# A nanobody against Daro_2469, swap by swap

The starting design was a 125-residue nanobody that sat across helix and loop residues of the UPF0502 protein Daro_2469. All structures and binding effects described here were computed, not measured.

Target sequence: MAESTPKLSLLETRILGTLVEKQRTVPDTYPLSVNALMAGCNQKTSRNPVIETSEAEIVHALDSLKDLGLVREVSGSRVSRFEHLFEKALGVPTQASALLTVLMLRGPQTAGELRLNCERLHRFADISSVEAFLEELAAKEDGALVVELPRLPGSRENRWMHLLSGEPMIEAGAAGRSPSTGMQDIEELRARVSSLEAEVAELRALLLERSRE

Starting nanobody: QVQLQESGGGLVQPGSSLRLSCAASGFSFGAYFMHWVRQAPGKGPEWVSIIHLFLQRTNYATSVKGRFSISRDNPSKTLYLQMNSLRPEDSAVYYCARSDGPASESDVLELLDYRGQGTQVTVSS

The predicted pose of the binder on its target:
Amino acid sequence: MAESTPKLSLLETRILGTLVEKQRTVPDTYPLSVNALMAGCNQKTSRNPVIETSEAEIVHALDSLKDLGLVREVSGSRVSRFEHLFEKALGVPTQASALLTVLMLRGPQTAGELRLNCERLHRFADISSVEAFLEELAAKEDGALVVELPRLPGSRENRWMHLLSGEPMIEAGAAGRSPSTGMQDIEELRARVSSLEAEVAELRALLLERSRE
Amino acid sequence: QVQLQESGGGLVQPGSSLRLSCAASGFSFGAYFMHWVRQAPGKGPEWVSIIHLFLQRTNYATSVKGRFSISRDNPSKTLYLQMNSLRPEDSAVYYCARSDGPASESDVLELLDYRGQGTQVTVSS
């Protein structure tokens, strides 16, 4: 069951979310060229995480999304343009599509945050209508599309996250994490931070020497 | 141009298996719901099965459920129908078809886009 549904990469979900967002917010520019799509994916606002992707990476991800039936290239244009098939492919209404879009663009969010962040895509009357669509998405018979995350310490509300990239990472408070793939990345980041701290310390020392002389 | 070309039919005995193929070209295969439809002599078309695009969910007519299995391979743009435990009443010309949206049994035949000649399946002693 889970093996029959492909898992989307961060860039693939960013592309889909950007296409849905721009279709609804800037329809005059939609469908998007590769260049416009790259600019939307690399936005510093309304995006978490902020990324810097290249046209080559965008083209590669678009090829995968076309094979998955999530994106279509529009024919008859001098410049290649792309449109999403997101609602059709998942069998979801436009309201549910808006919620999935902001989850793909911004990450885990409470129902209250989702209502606020969806305002340009779809205006929900209240938080309970957001919750109703989220529950419907979580209860889909042929595969849940969202999940309610465990409540964070000190938080009044649970956050929600999409399942299009598989089960989200949940930080456990217990020691003894499994270090299958993430531990190598953490060790590399620690080494990078240590190297940068040493460089900063050296530069500070040089500056202090120059100010005495 | 849009083309759908069916193959794999033949004359077989009851209880046999056959695997039908449908080669697609001229359109974005992954963006369409794909179907098998069959038509026996003197009868109207009968919907057999559907497979969805991204989620690849499947559904079957009651008469074939549990015996037939639909699948697709989007990179090779090919649709398949595995037919097991064949019966004489399965004899028909089998067509693959596409639709732009999901379809229910009550309206599926009006939404289908047929492009091929079909492949003959004959189940007899």

Numbering runs sequentially along each chain, without an antibody scheme. The binder's A31 and F33 (CDR1), L53 (CDR2) and D100 (CDR3) gathered around target K88. Binder F54 and L55 lay on a leucine-rich patch, R57 paired with target D142, and framework N74 hydrogen-bonded to the backbone of target D67. Each design was made from, and compared with, the best so far, called the working design.

## CDR1 around target K88

The first design carried A31S, at an alanine whose backbone hydrogen-bonded to target K88. Relative to the start, the swap lowered predicted affinity. The variant could not be placed reliably on the target, so no contacts explained the loss.

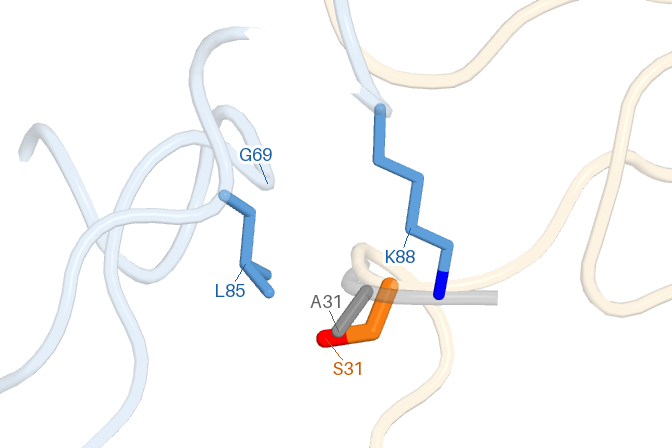
A31S beside target G69, L85 and K88, with the old side chain gray, the new one orange and target residues blue. Here and below, any dashes link polar atoms that lie close in one sampled model; a bond that most other predictions lack is treated as absent in the text.

F33S replaced a ring that rested against target K88. Of the two designs, the start was the better predicted binder. The variant's pose was uncertain, but serine was probably too small to cover the lysine's hydrocarbon stem.

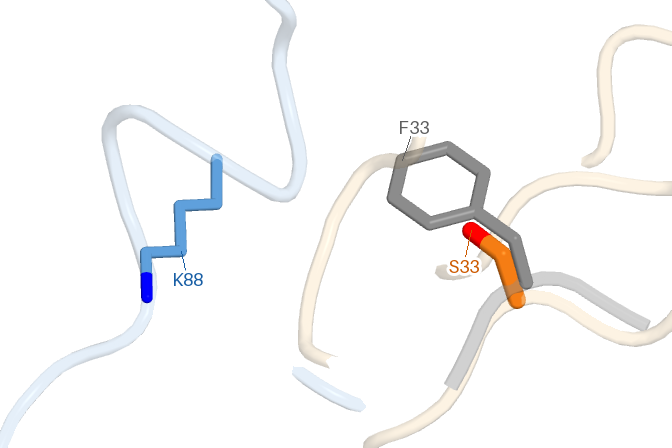
F33S beside target K88.

F33D exchanged the same ring on target K88 for an acid. The computed effect on affinity was detrimental, again without a dependable pose. An opposite charge apparently could not substitute for the ring's broad surface.

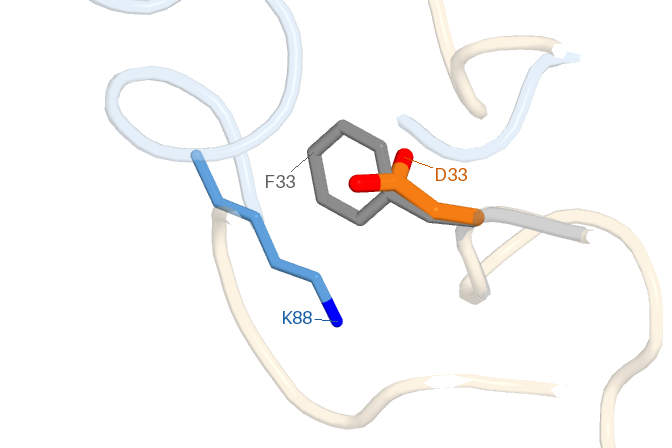
F33D laid onto the earlier design's pose, beside target K88.

A31G removed the methyl group from the residue whose backbone bonded to target K88. Predicted affinity rose sharply, and this became the working design. The backbone bond moved to target R72, binder S28 and Y32 settled against that arginine, and binder L53 reached target L85. Glycine's small size and backbone freedom probably let the loop seat differently.

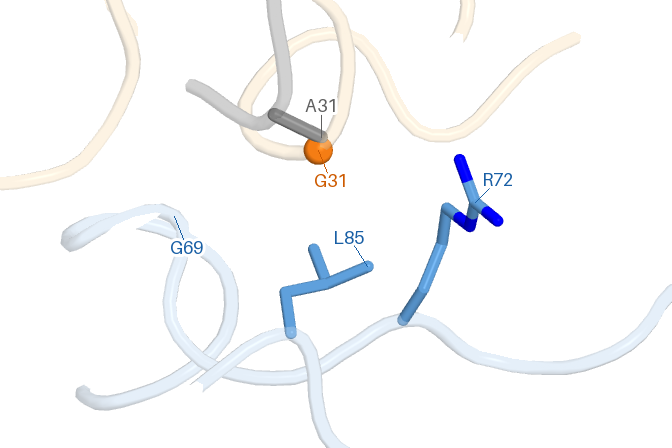
A31G with target G69, R72 and L85.

## The CDR2 leucines and CDR3

L53P and L55F came together. L53 had touched target L85, K88 and A89, and L55 had touched target L90. Against the working design, the pair greatly lowered modelled affinity. No clear binding pose emerged. Proline may have distorted the loop and removed packing, though it was never tried alone.

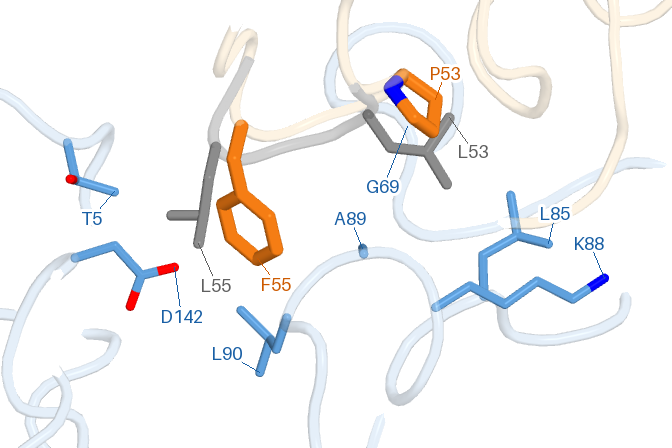
L53P and L55F laid onto the earlier design's pose, near target L85, K88, A89 and L90.

The next design combined L55Y, at the contact with target L90, and D100W. D100 had formed salt bridges with target R72 and K88, plus a backbone hydrogen bond to K88. The working design was predicted to bind far better. The variant's placement was unresolved, and losing both salt bridges was a plausible cost, but neither swap was isolated.

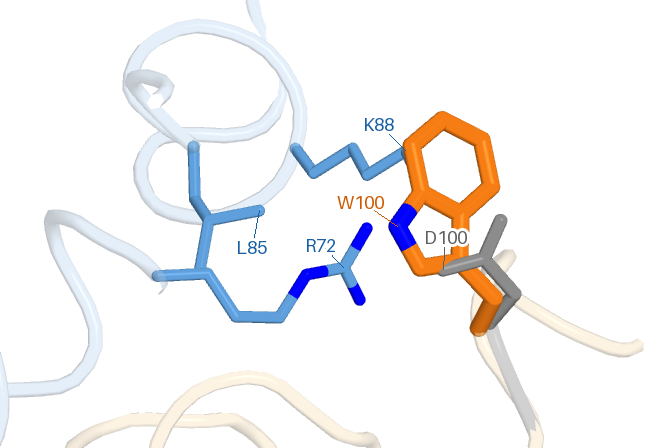
D100W laid onto the earlier design's pose, with target R72, L85 and K88.

## Around target K66, R72 and D142

G30V added a branched side chain where glycine had only grazed target K66 and G69. The expected effect was strongly detrimental, and the model gave no trustworthy pose. The site may have lacked room, or required a backbone shape that suits glycine.

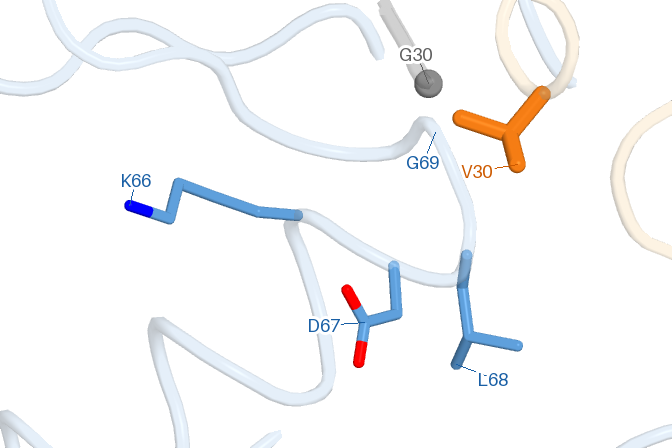
G30V with target K66, D67, L68 and G69.

S28D and R57K changed a serine lying against target R72 and an arginine paired with target D142. With both, computed affinity rose, and they joined A31G in the working design. D28 kept the R72 contact, formed a salt bridge with target K66 and hydrogen-bonded to the backbone of target E73, despite that residue's nearby negative charge. K57 preserved the arginine's contacts. The new bonds suggested that D28 mattered more, but the swaps were not separated.

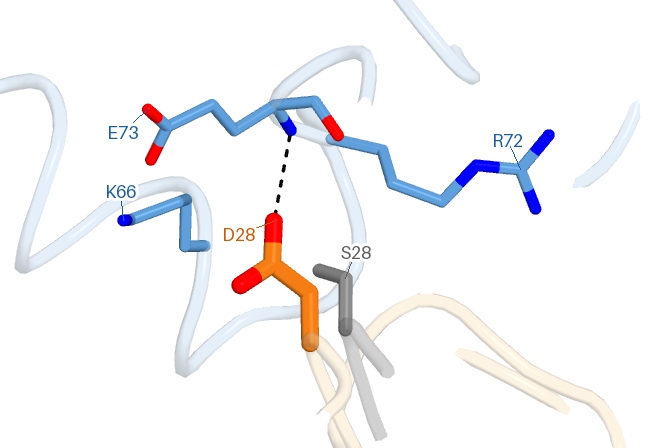
S28D with target K66, R72 and E73.

G31S put a side chain on the glycine whose backbone bonded to target R72. It lowered predicted affinity far below that of the working design. The bond returned to target K88, and binder D28 lost its salt bridge and hydrogen bond. Alanine had also bonded to K88, suggesting that even a small side chain here shifted the loop.

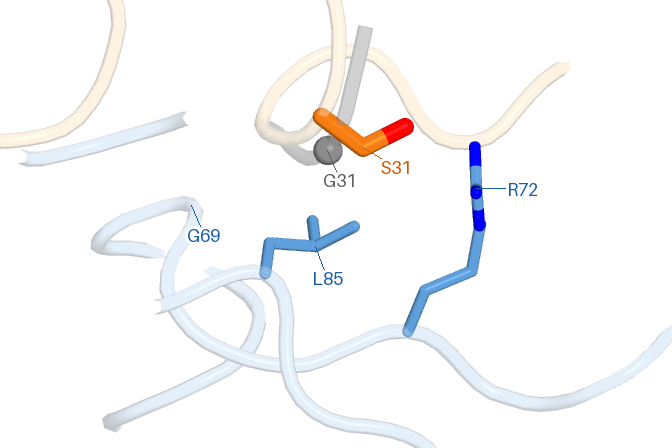
G31S with target G69, R72 and L85.

## The hydrophobic patch under CDR2

L55F, now alone, enlarged the leucine touching target L90. Neither design was clearly the better predicted binder, so L55 stayed. The ring touched target T5 and D142 as well as L90, and binder F54 gained target A89. These additional contacts brought no evident benefit, and the tolerance pointed to proline as the likelier problem in the earlier pair.

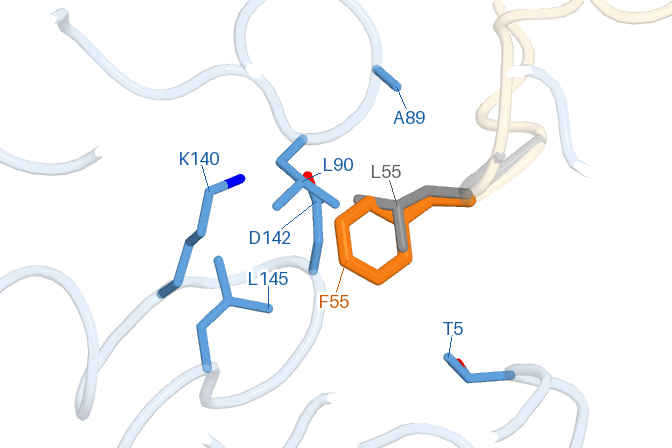
L55F with target T5, A89, L90 and D142.

L53A shortened the side chain nestled against target L85, K88 and A89. Its modelled effect was severely detrimental. No reliable complex resulted, but alanine, like proline, presumably could not fill the leucine's space.

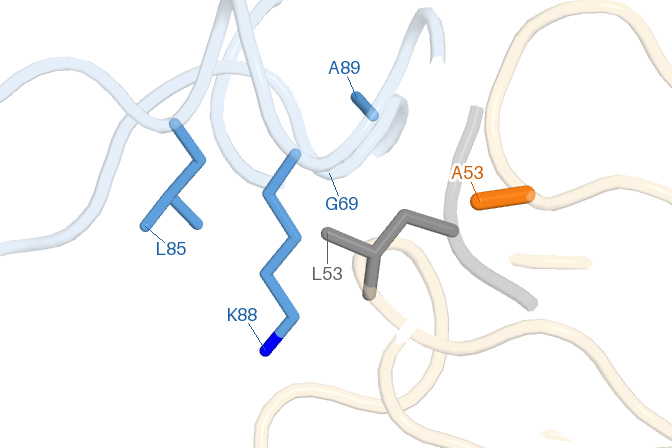
L53A with target G69, L85, K88 and A89.

## CDR1 and CDR3 against the basic residues

G30T placed threonine at the glycine that skimmed target K66 and G69. Predicted affinity fell steeply, and the pose was uncertain. A polar branch had fared like valine's nonpolar one, implicating size or backbone shape.

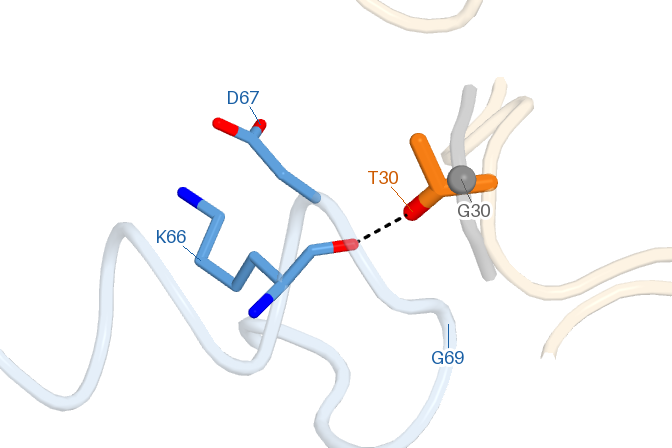
G30T with target K66, D67 and G69.

D28H replaced the aspartate that bridged to target K66 and contacted R72 and E73. Compared with the working design, it sharply lowered computed affinity. Histidine touched target K66 and R72 and bonded to the K66 backbone, but made no salt bridge. Binder G31 switched its bond to target K88, while Y32 lost target R72 and L53 lost target L85. The missing charge and added bulk probably unseated the loop.

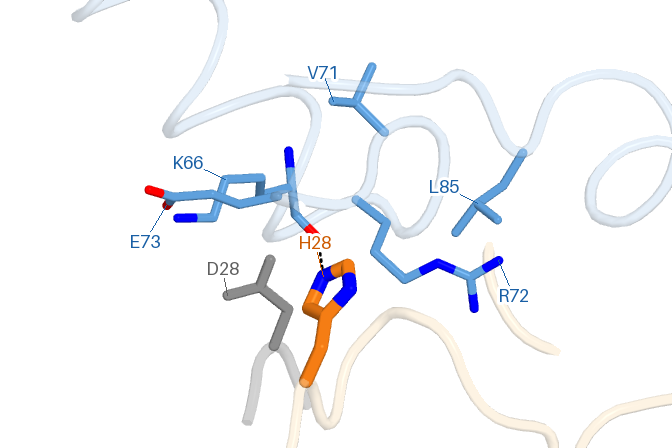
D28H with target K66, R72, E73 and L85.

G30Y and D100S altered both the glycine near target K66 and G69 and the aspartate bridging target R72 and K88. The working design was by far the better predicted binder. With no credible pose for the variant, crowding and lost charge pairing both remained possible causes.

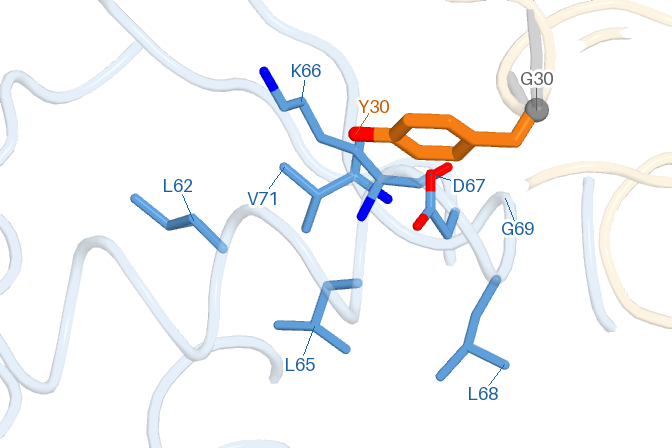
G30Y laid onto the earlier design's pose, near target L65, K66 and G69.

G30N and D100E revisited that light contact and those salt bridges, this time retaining the negative charge. The expected effect was heavily detrimental, and no pose was well supported. Asparagine may have disturbed the loop, or the longer glutamate may have fitted poorly; the pair could not distinguish these.

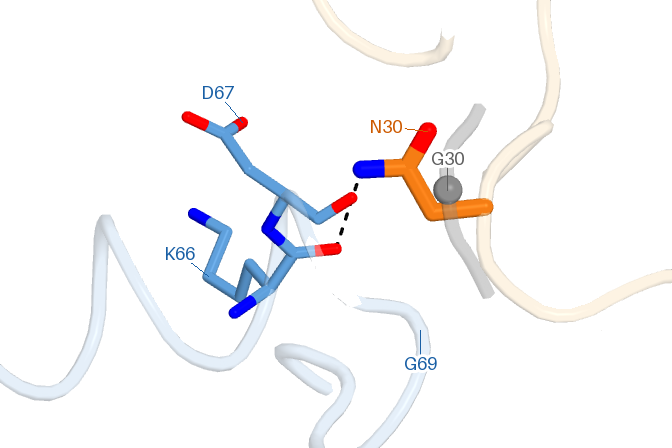
G30N with target K66, D67 and G69.

D28Y put a large, neutral ring in place of the acid that met target K66, R72 and E73. Modelled affinity fell a long way. The binding geometry was unclear, but as with histidine, a bulky side chain without negative charge seemed ill suited to this basic site.

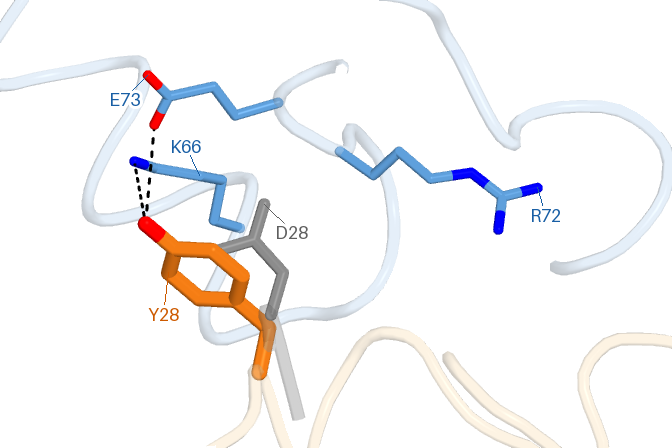
D28Y with target K66, R72 and E73.

## The whole interface

The best design overall carried S28D, A31G and R57K. It was predicted to bind far better than the start, with a confidently modelled interface.

Final nanobody: QVQLQESGGGLVQPGSSLRLSCAASGFDFGGYFMHWVRQAPGKGPEWVSIIHLFLQKTNYATSVKGRFSISRDNPSKTLYLQMNSLRPEDSAVYYCARSDGPASESDVLELLDYRGQGTQVTVSS

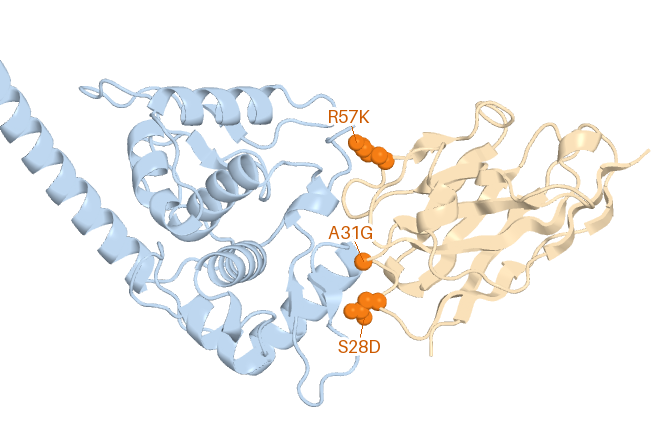
The final complex, with the target pale blue, the binder pale orange and side chains that differ from the start as orange spheres.

The predictions favored a binder with hydrophobic CDR2 contacts flanked by charge pairs. Position 53 suited leucine against target L85, K88 and A89, while 55 accepted leucine or phenylalanine over target L90. Binder F54, Y32 and N74 also made contacts but were never varied. The favored charges were aspartate at 28 facing target K66, aspartate at 100 facing target R72 and K88, and a basic residue at 57 facing target D142, although 57 and 100 were changed only alongside other positions.

In CDR1, the predictions favored glycine at both 30 and 31, and phenylalanine over serine or aspartate at 33. They argued against adding side chains at those glycines, putting rings at 28, or replacing L53 with alanine or, probably, proline.